Biochemist: The target is DNA mismatch repair protein MutT from Salinarimonas, or possibly one domain of it: MNDEPRKQFGALPFRVDDEGRIEVMLVTSRETRRWVIPKGWPIRKLRPDETAAREAYEEAGLAGDISRDPYGVFTYDKRLKSRSFVPCTVDVFLMRVEKEQKRWPERDERERRWFDPQTAAELVDEPELSDLIAELPERLAARTGRLAKAVSGRG

The starting design is a 64-residue minibinder: QRKNMDYDEIDDFEYELNMVETVEDIKEFFKSLGFSDEKIEELAELWEKDPAEAKILFRKVLKE

The predicted pose of the binder on its target:
Amino acid sequence: MNDEPRKQFGALPFRVDDEGRIEVMLVTSRETRRWVIPKGWPIRKLRPDETAAREAYEEAGLAGDISRDPYGVFTYDKRLKSRSFVPCTVDVFLMRVEKEQKRWPERDERERRWFDPQTAAELVDEPELSDLIAELPERLAARTGRLAKAVSGRG
Amino acid sequence: QRKNMDYDEIDDFEYELNMVETVEDIKEFFKSLGFSDEKIEELAELWEKDPAEAKILFRKVLKE
Repeated sequence: MNDEPRKQFGALPFRVDDEGRIEVMLVTSRETRRWVIPKGWPIRKLRPDETAAREAYEEAGLAGDISRDPYGVFTYDKRLKSRSFVPCTVDVFLMRVEKEQKRWPERDERERRWFDPQTAAELVDEPELSDLIAELPERLAARTGRLAKAVSGRG
Repeated sequence: QRKNMDYDEIDDFEYELNMVETVEDIKEFFKSLGFSDEKIEELAELWEKDPAEAKILFRKVLKE
């Protein structure tokens, strides 16, 4: 059996409310009901970012702007009924959510819910994913600061 | 003869489908599950044309 981790792509969906507070969306895993982000295997003919956006649609009913570059990466062991587990790496793409569909492919299989980043970080099982979620407010603020500096500098 | 799959079995099939690279392999996969040749051709054509939509359909068909 190949021991190399298998690649997946996932979306970290977020929104910013009227008061500037950041929320992230998690979905439940199927049988165990653990909170995770939307993610899945590469989809043929789609880029990694497009795959992540598609998984956000399929698992959580989301549409919005997904980044072309990864926000971060985490690893986990995916348990399969036919095997012990498969080590996976997940490239994570930020998705600013613009629309939440009322009907979507996995609506009957998963819950979706908005959380503040600290709470979401506490709910996920994977330490690296927890860190990526907890860091989101600072990293978004740094991006906003860089954009503001570039605009004021005529840059 | 169709096979009903529970949630954990769908994860296994999605993993195996991720390993499929050719139309011949996808046809052989569905043949092993007992689908008719006509249905297999339909599924394979969708997989080749629109893999993202094929994934949705496969989940639905395999859950039934």

How does it sit?

Structural biologist: Its acidic first helix lies against the target's Arg30, Trp41, Lys78 and Lys81. The end of its third helix meets the target's Arg44 and Lys45, and its fourth pairs charges with the target's Arg54, Glu55, Glu58, Glu106 and Glu109. Every structure and binding effect we discuss is computed, not measured.

Biochemist: The binder's Asp12 touches the target's Leu80 and Lys81, and its Asn18 the target's Trp41. With aspartate 12 to glutamate and asparagine 18 to serine, does it bind more or less avidly?

Structural biologist: More avidly, the prediction says, making this mutant the running best. Glu12 forms a salt bridge with the target's Arg6, and Ser18 rests on its Pro42. The binder's Asp11 gains packing and hydrogen bonds with the target's Trp41, perhaps outweighing salt bridges lost elsewhere.

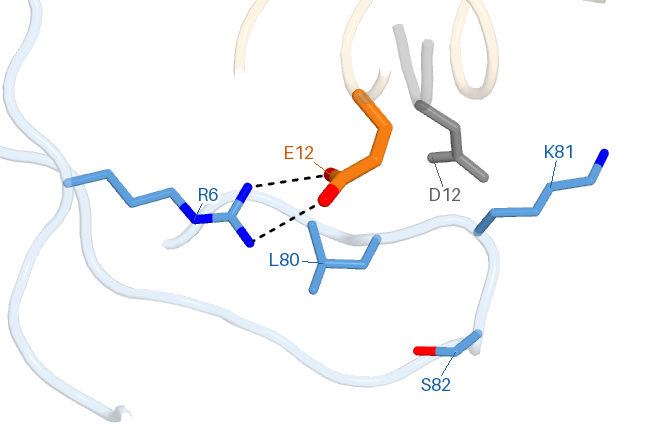
Aspartate 12 to glutamate near the target's Arg6, Leu80 and Lys81, with the old side chain gray, the new orange and target residues blue. Each close-up shows one of several predicted models, with close polar atoms joined by dashes; the text counts only contacts that most of the models share.

Biochemist: Lys55 touches the target's Ile43 and pairs with its Glu55 and Glu58; Ile56 meets its Glu58 and Pro105. Are lysine 55 to arginine and isoleucine 56 to phenylalanine harmful or helpful?

Structural biologist: Helpful, as modelled, and both carry forward. Arg55 keeps the same partners, while Phe56 retains only Pro105. Arginine's broad charged group may span the two carboxylates better, though neither substitution is isolated.

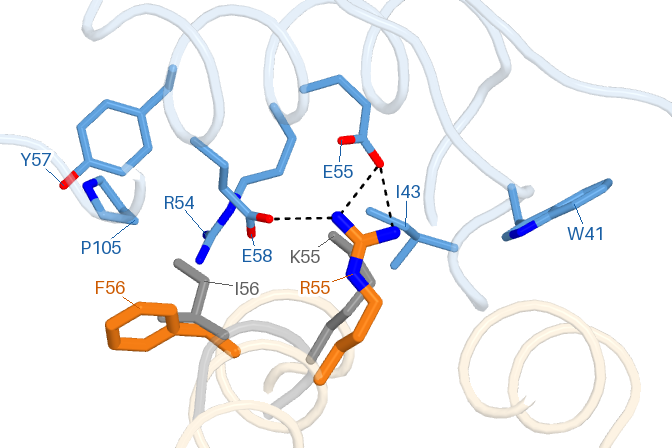
Lysine 55 to arginine and isoleucine 56 to phenylalanine, with the target's Ile43, Glu55, Glu58 and Pro105.

Biochemist: Asp11 holds the target's Trp41 and Lys78, and Glu12 its Arg6. Imagine aspartate 11 to serine with glutamate 12 to tryptophan. How would affinity compare with the running best?

Structural biologist: Far lower, by prediction, with no reliable placement. Removing both acids probably leaves those basic target residues without partners.

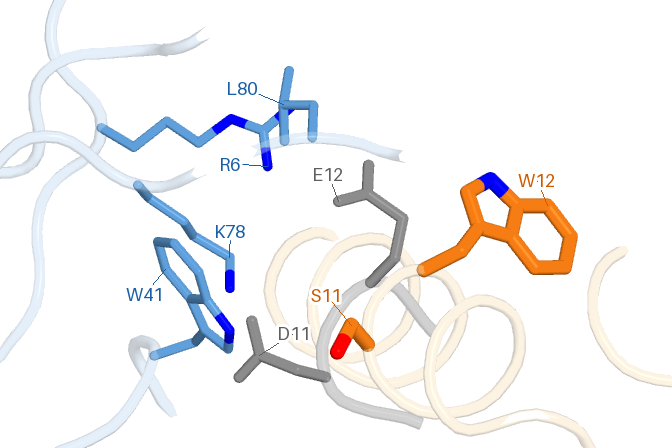
Aspartate 11 to serine and glutamate 12 to tryptophan, overlaid on the earlier pose near the target's Arg6, Trp41 and Lys78.

Biochemist: Glu48 contacts the target's Arg44 and Lys45, Arg55 its two glutamates, and Phe56 its Pro105. Is binding preserved with glutamate 48 to aspartate, arginine 55 to aspartate and phenylalanine 56 to tyrosine?

Structural biologist: No, predicted binding falls. Asp48 keeps its contacts and Tyr56 adds the target's Glu58, but Asp55 faces the target's Glu55 and Glu58, so repulsion is the likely cost.

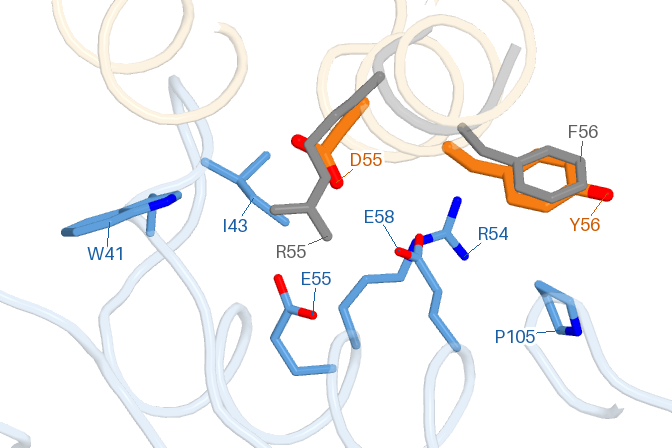
Arginine 55 to aspartate and phenylalanine 56 to tyrosine, with the target's Glu55, Glu58 and Pro105.

Biochemist: Tyr15 lies against the target's Arg6 and Trp41, beside Asp11's hold on Trp41 and Lys78. After aspartate 11 to lysine and tyrosine 15 to glutamate, is binding more or less avid?

Structural biologist: Much less avid, computationally, and no dependable pose emerges. Lysine would plausibly repel the target's Lys78, while glutamate gives up the aromatic packing.

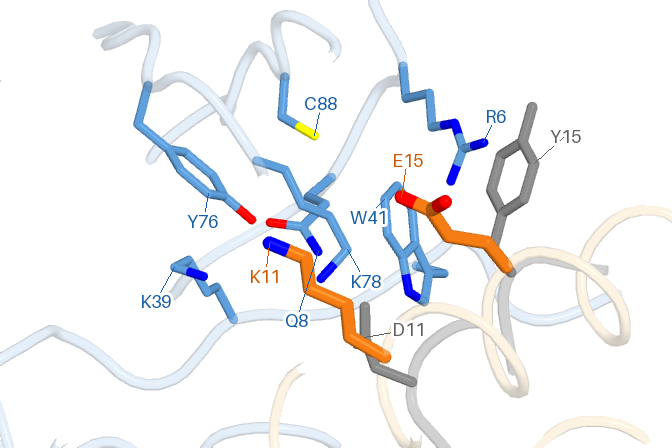
Aspartate 11 to lysine and tyrosine 15 to glutamate, overlaid on the earlier pose near the target's Arg6, Trp41 and Lys78.

Biochemist: Glu12 pairs with the target's Arg6, and Phe56 covers its Pro105. Do glutamate 12 to leucine and phenylalanine 56 to leucine harm or help?

Structural biologist: They are predicted to harm greatly. Leu56 touches the target's Glu58 and Pro105, and Leu12 its Lys81. The Arg6 bridge disappears, and Asp11 loses part of its grip on the target's Trp41, suggesting a loosened first helix.

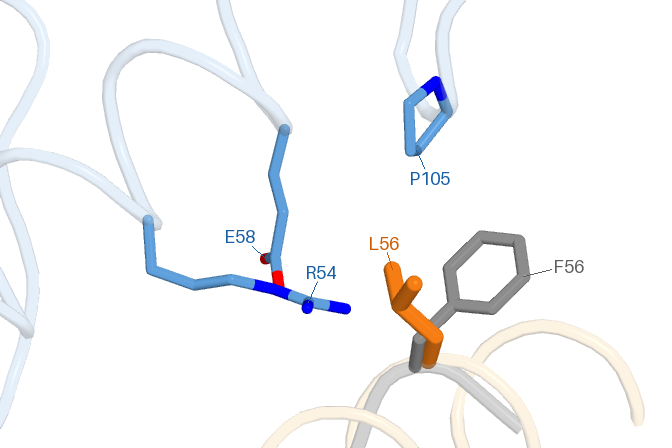
Phenylalanine 56 to leucine beside the target's Arg54, Glu58 and Pro105.

Biochemist: Glu28 and Leu57 lack steady target contacts, while Phe56 has the target's Pro105. Picture glutamate 28 to lysine, phenylalanine 56 to valine and leucine 57 to tyrosine. Where would affinity land?

Structural biologist: Higher, in the model, so this mutant becomes the running best. Val56 rests on the target's Glu58 instead, and the other two still make no lasting contact. The contacts don't explain the gain.

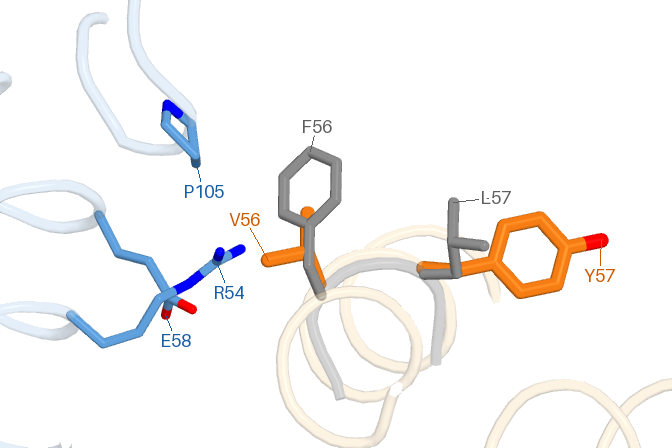
Phenylalanine 56 to valine and leucine 57 to tyrosine, with the target's Arg54, Glu58 and Pro105.

Biochemist: Tyr7 touches the target's Arg30, Glu31 and Glu109, and Arg55 its Ile43, Glu55 and Glu58. Does binding survive tyrosine 7 to phenylalanine with arginine 55 to lysine?

Structural biologist: Predicted binding is reduced. Lys55 keeps those partners, but Phe7 loses the target's Glu109, and the binder's Arg59 its bridge to the target's Glu58. Either the hydroxyl or the arginine could matter.

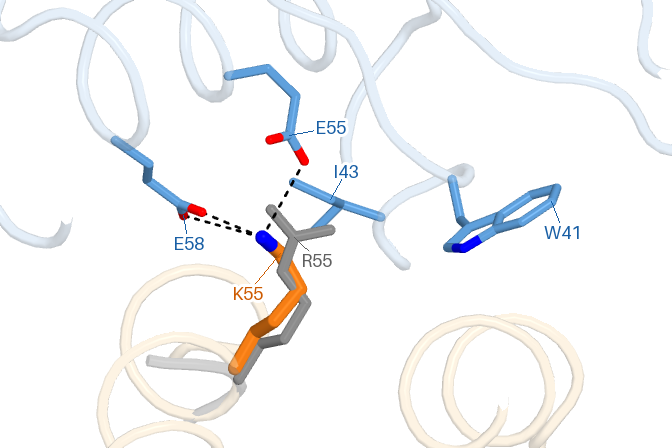
Arginine 55 to lysine near the target's Ile43, Glu55 and Glu58.

Biochemist: Neither Met19 nor Ile26 steadily touches the target in the running best. More or less avid after methionine 19 to lysine and isoleucine 26 to leucine?

Structural biologist: Apparently neither; computed binding is about the same. Both new residues also lack steady contacts, which may explain it. The running best stays.

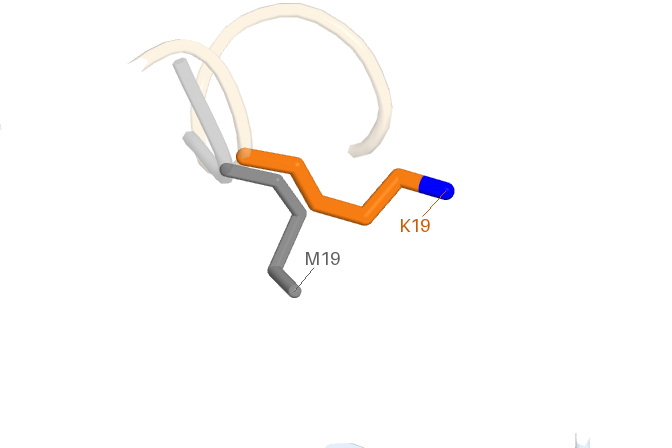
Methionine 19 to lysine, with no target residue near enough to draw.

Biochemist: Glu14 grazes the target's Trp41, and Glu48's backbone hydrogen-bonds to its Lys45. Are glutamate 14 to arginine and glutamate 48 to aspartate harmful or helpful?

Structural biologist: Harmful, the calculation suggests, although Arg14 gains a bridge to the target's Glu58 and Asp48 one to its Arg44. The binder's Arg59 loses Glu58 while gaining the target's Glu109, so the arginines may compete.

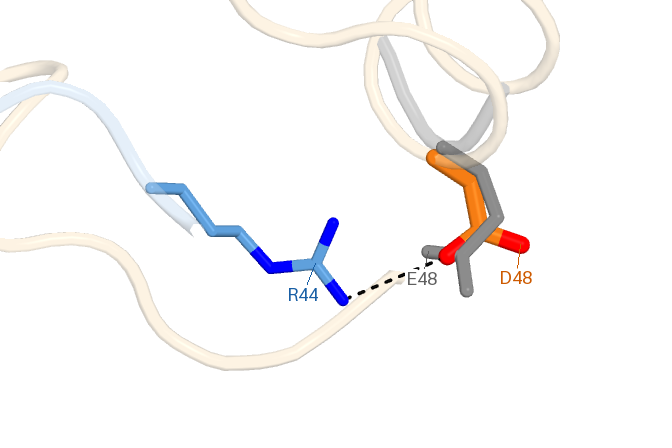
Glutamate 48 to aspartate beside the target's Arg44.

Biochemist: Asp11 and Tyr15 share the target's Trp41, and also reach its Lys78 and Arg6, respectively. How would affinity compare given aspartate 11 to asparagine and tyrosine 15 to phenylalanine?

Structural biologist: Predicted affinity is far lower, with no trustworthy pose. The shapes hardly change, so the lost charge, the lost hydroxyl or both probably matter.

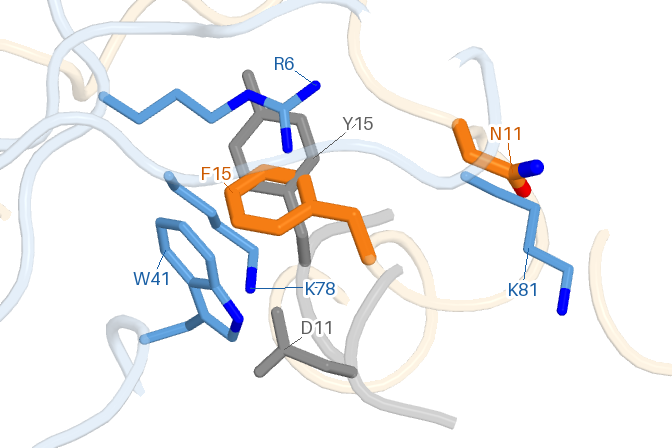
Aspartate 11 to asparagine and tyrosine 15 to phenylalanine, overlaid on the earlier pose near the target's Arg6, Trp41 and Lys78.

Biochemist: Glu14 only brushes the target's Trp41; Glu53 pairs with its Arg54. Is binding preserved with glutamate 14 to threonine and glutamate 53 to aspartate?

Structural biologist: Essentially preserved, as computed, leaving the running best in place. Thr14 leans on that tryptophan, and Asp53 keeps the bridge, so either acid seems to serve.

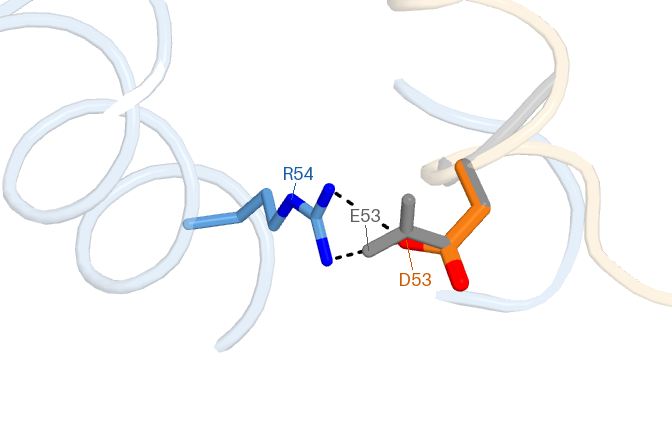
Glutamate 53 to aspartate beside the target's Arg54.

Biochemist: Asp6 pairs with the target's Lys81, and Glu12 with its Arg6. After aspartate 6 to glutamate and glutamate 12 to alanine, is the binder more or less avid?

Structural biologist: Less avid, by prediction, and the pose shifts. Glu6 hydrogen-bonds to the target's Ser29 and Thr32, while Ala12 scarcely reaches its Leu80. Losing both bridges may let the helix slide.

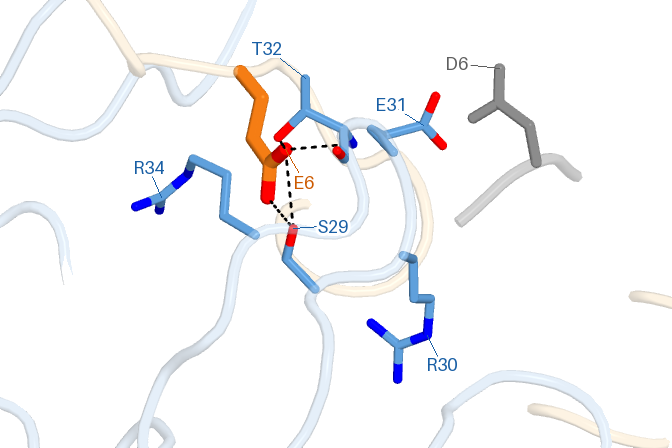
Aspartate 6 to glutamate near the target's Ser29, Glu31 and Thr32, with the old binder overlaid on the new pose.

Biochemist: Asp8 sits near the target's like-charged Glu31, Ser18 on its Pro42, and Glu21 just reaches its Arg44. Harmful or helpful: aspartate 8 to lysine, serine 18 to tryptophan and glutamate 21 to tyrosine?

Structural biologist: Very harmful in the model, which finds no convincing placement. Tryptophan may be too bulky for serine's spot, but the three substitutions can't be separated.

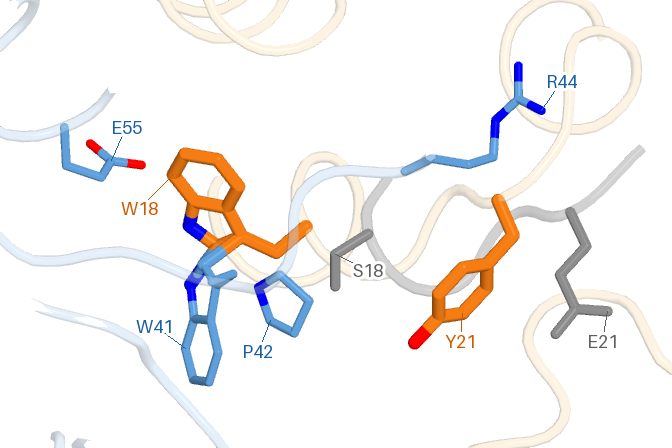
Serine 18 to tryptophan and glutamate 21 to tyrosine, near the target's Trp41, Pro42 and Arg44.

Biochemist: Ser18 touches the target's Pro42, and Met19 nothing steadily. Suppose serine 18 to asparagine and methionine 19 to phenylalanine. How does affinity compare?

Structural biologist: Much lower, computationally. Asn18 keeps that contact and adds a hydrogen bond to the proline's backbone, while Phe19 has no steady partner. The contacts leave the drop unexplained.

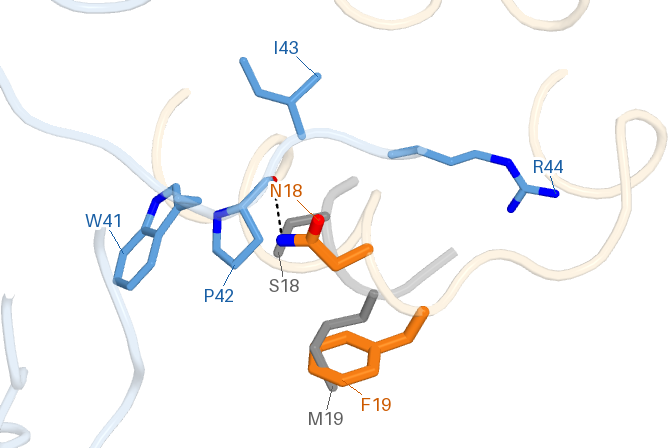
Serine 18 to asparagine and methionine 19 to phenylalanine, near the target's Trp41, Pro42 and Ile43.

Biochemist: Glu9 touches the target's Lys81, Tyr15 its Arg6 and Trp41, and Arg55 its glutamate pair. Is binding retained with glutamate 9 to tyrosine, tyrosine 15 to valine and arginine 55 to leucine?

Structural biologist: No, predicted binding drops sharply and the pose is uncertain. Removing both the ring at 15 and the charge at 55 probably weakens both main helices' hold.

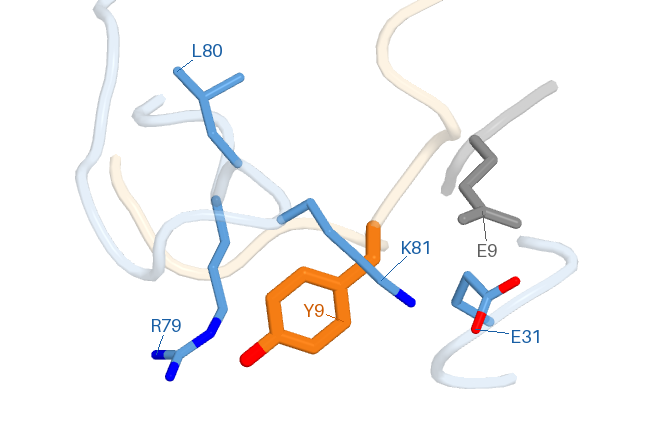
Glutamate 9 to tyrosine, overlaid on the earlier pose near the target's Leu80 and Lys81.

Biochemist: Asp8 neighbors the target's Glu31, and Ala52 nestles against its Ile43 and Arg54. More or less avid with aspartate 8 to lysine and alanine 52 to isoleucine?

Structural biologist: Far less avid, as modelled, even though Lys8 pairs with that glutamate. Ile52 trades the target's Ile43 for its Leu46, and Asp11 loses the target's Trp41. Extra bulk may prop the binder away, or the charge reversal may displace the first helix.

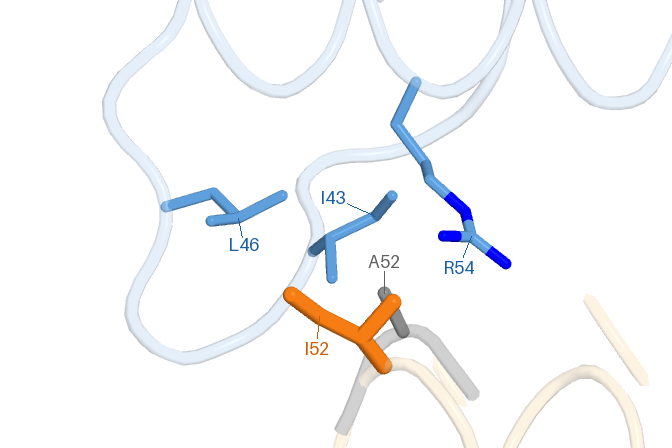
Alanine 52 to isoleucine among the target's Ile43, Leu46 and Arg54.

Biochemist: Which design is best overall?

Structural biologist: The one carrying Glu12, Ser18, Lys28, Arg55, Val56 and Tyr57, predicted to bind far better than the start, with a confident interface: QRKNMDYDEIDEFEYELSMVETVEDIKKFFKSLGFSDEKIEELAELWEKDPAEARVYFRKVLKE

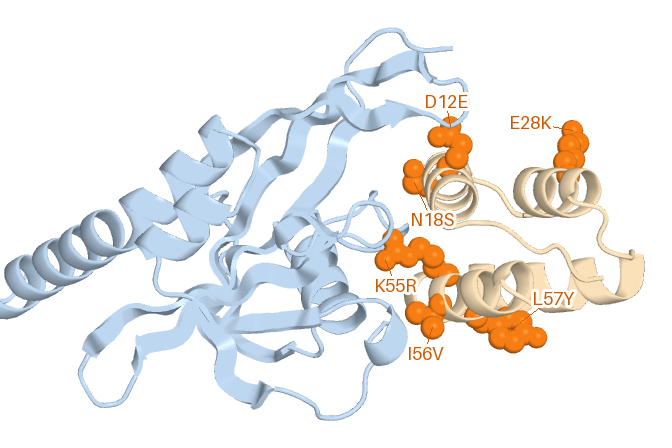
The final complex, with the target pale blue, the binder pale orange and side chains differing from the start as orange spheres.

Biochemist: What does this target want from a binder?

Structural biologist: Substitutions came in groups, so single-position preferences are inferences. On the first helix, the predictions favor aspartate at 11 for the target's Trp41 and Lys78, glutamate at 12 for its Arg6, and tyrosine at 15 against both Arg6 and Trp41. They also lean toward tyrosine at 7 and a small residue at 18.

On the fourth helix, they favor a small side chain at 52, either acid at 53 for the target's Arg54, and a positive charge at 55, probably arginine, for its Glu55 and Glu58. Valine suffices at 56, and the binder's Arg59 and Lys63 meet further target glutamates.

They argue against removing the acids at 11 and 12, putting an acid at 55, or adding bulk at 18 or 52. A new salt bridge alone is no assurance of better predicted binding, especially if the hold on the target's Trp41 is lost.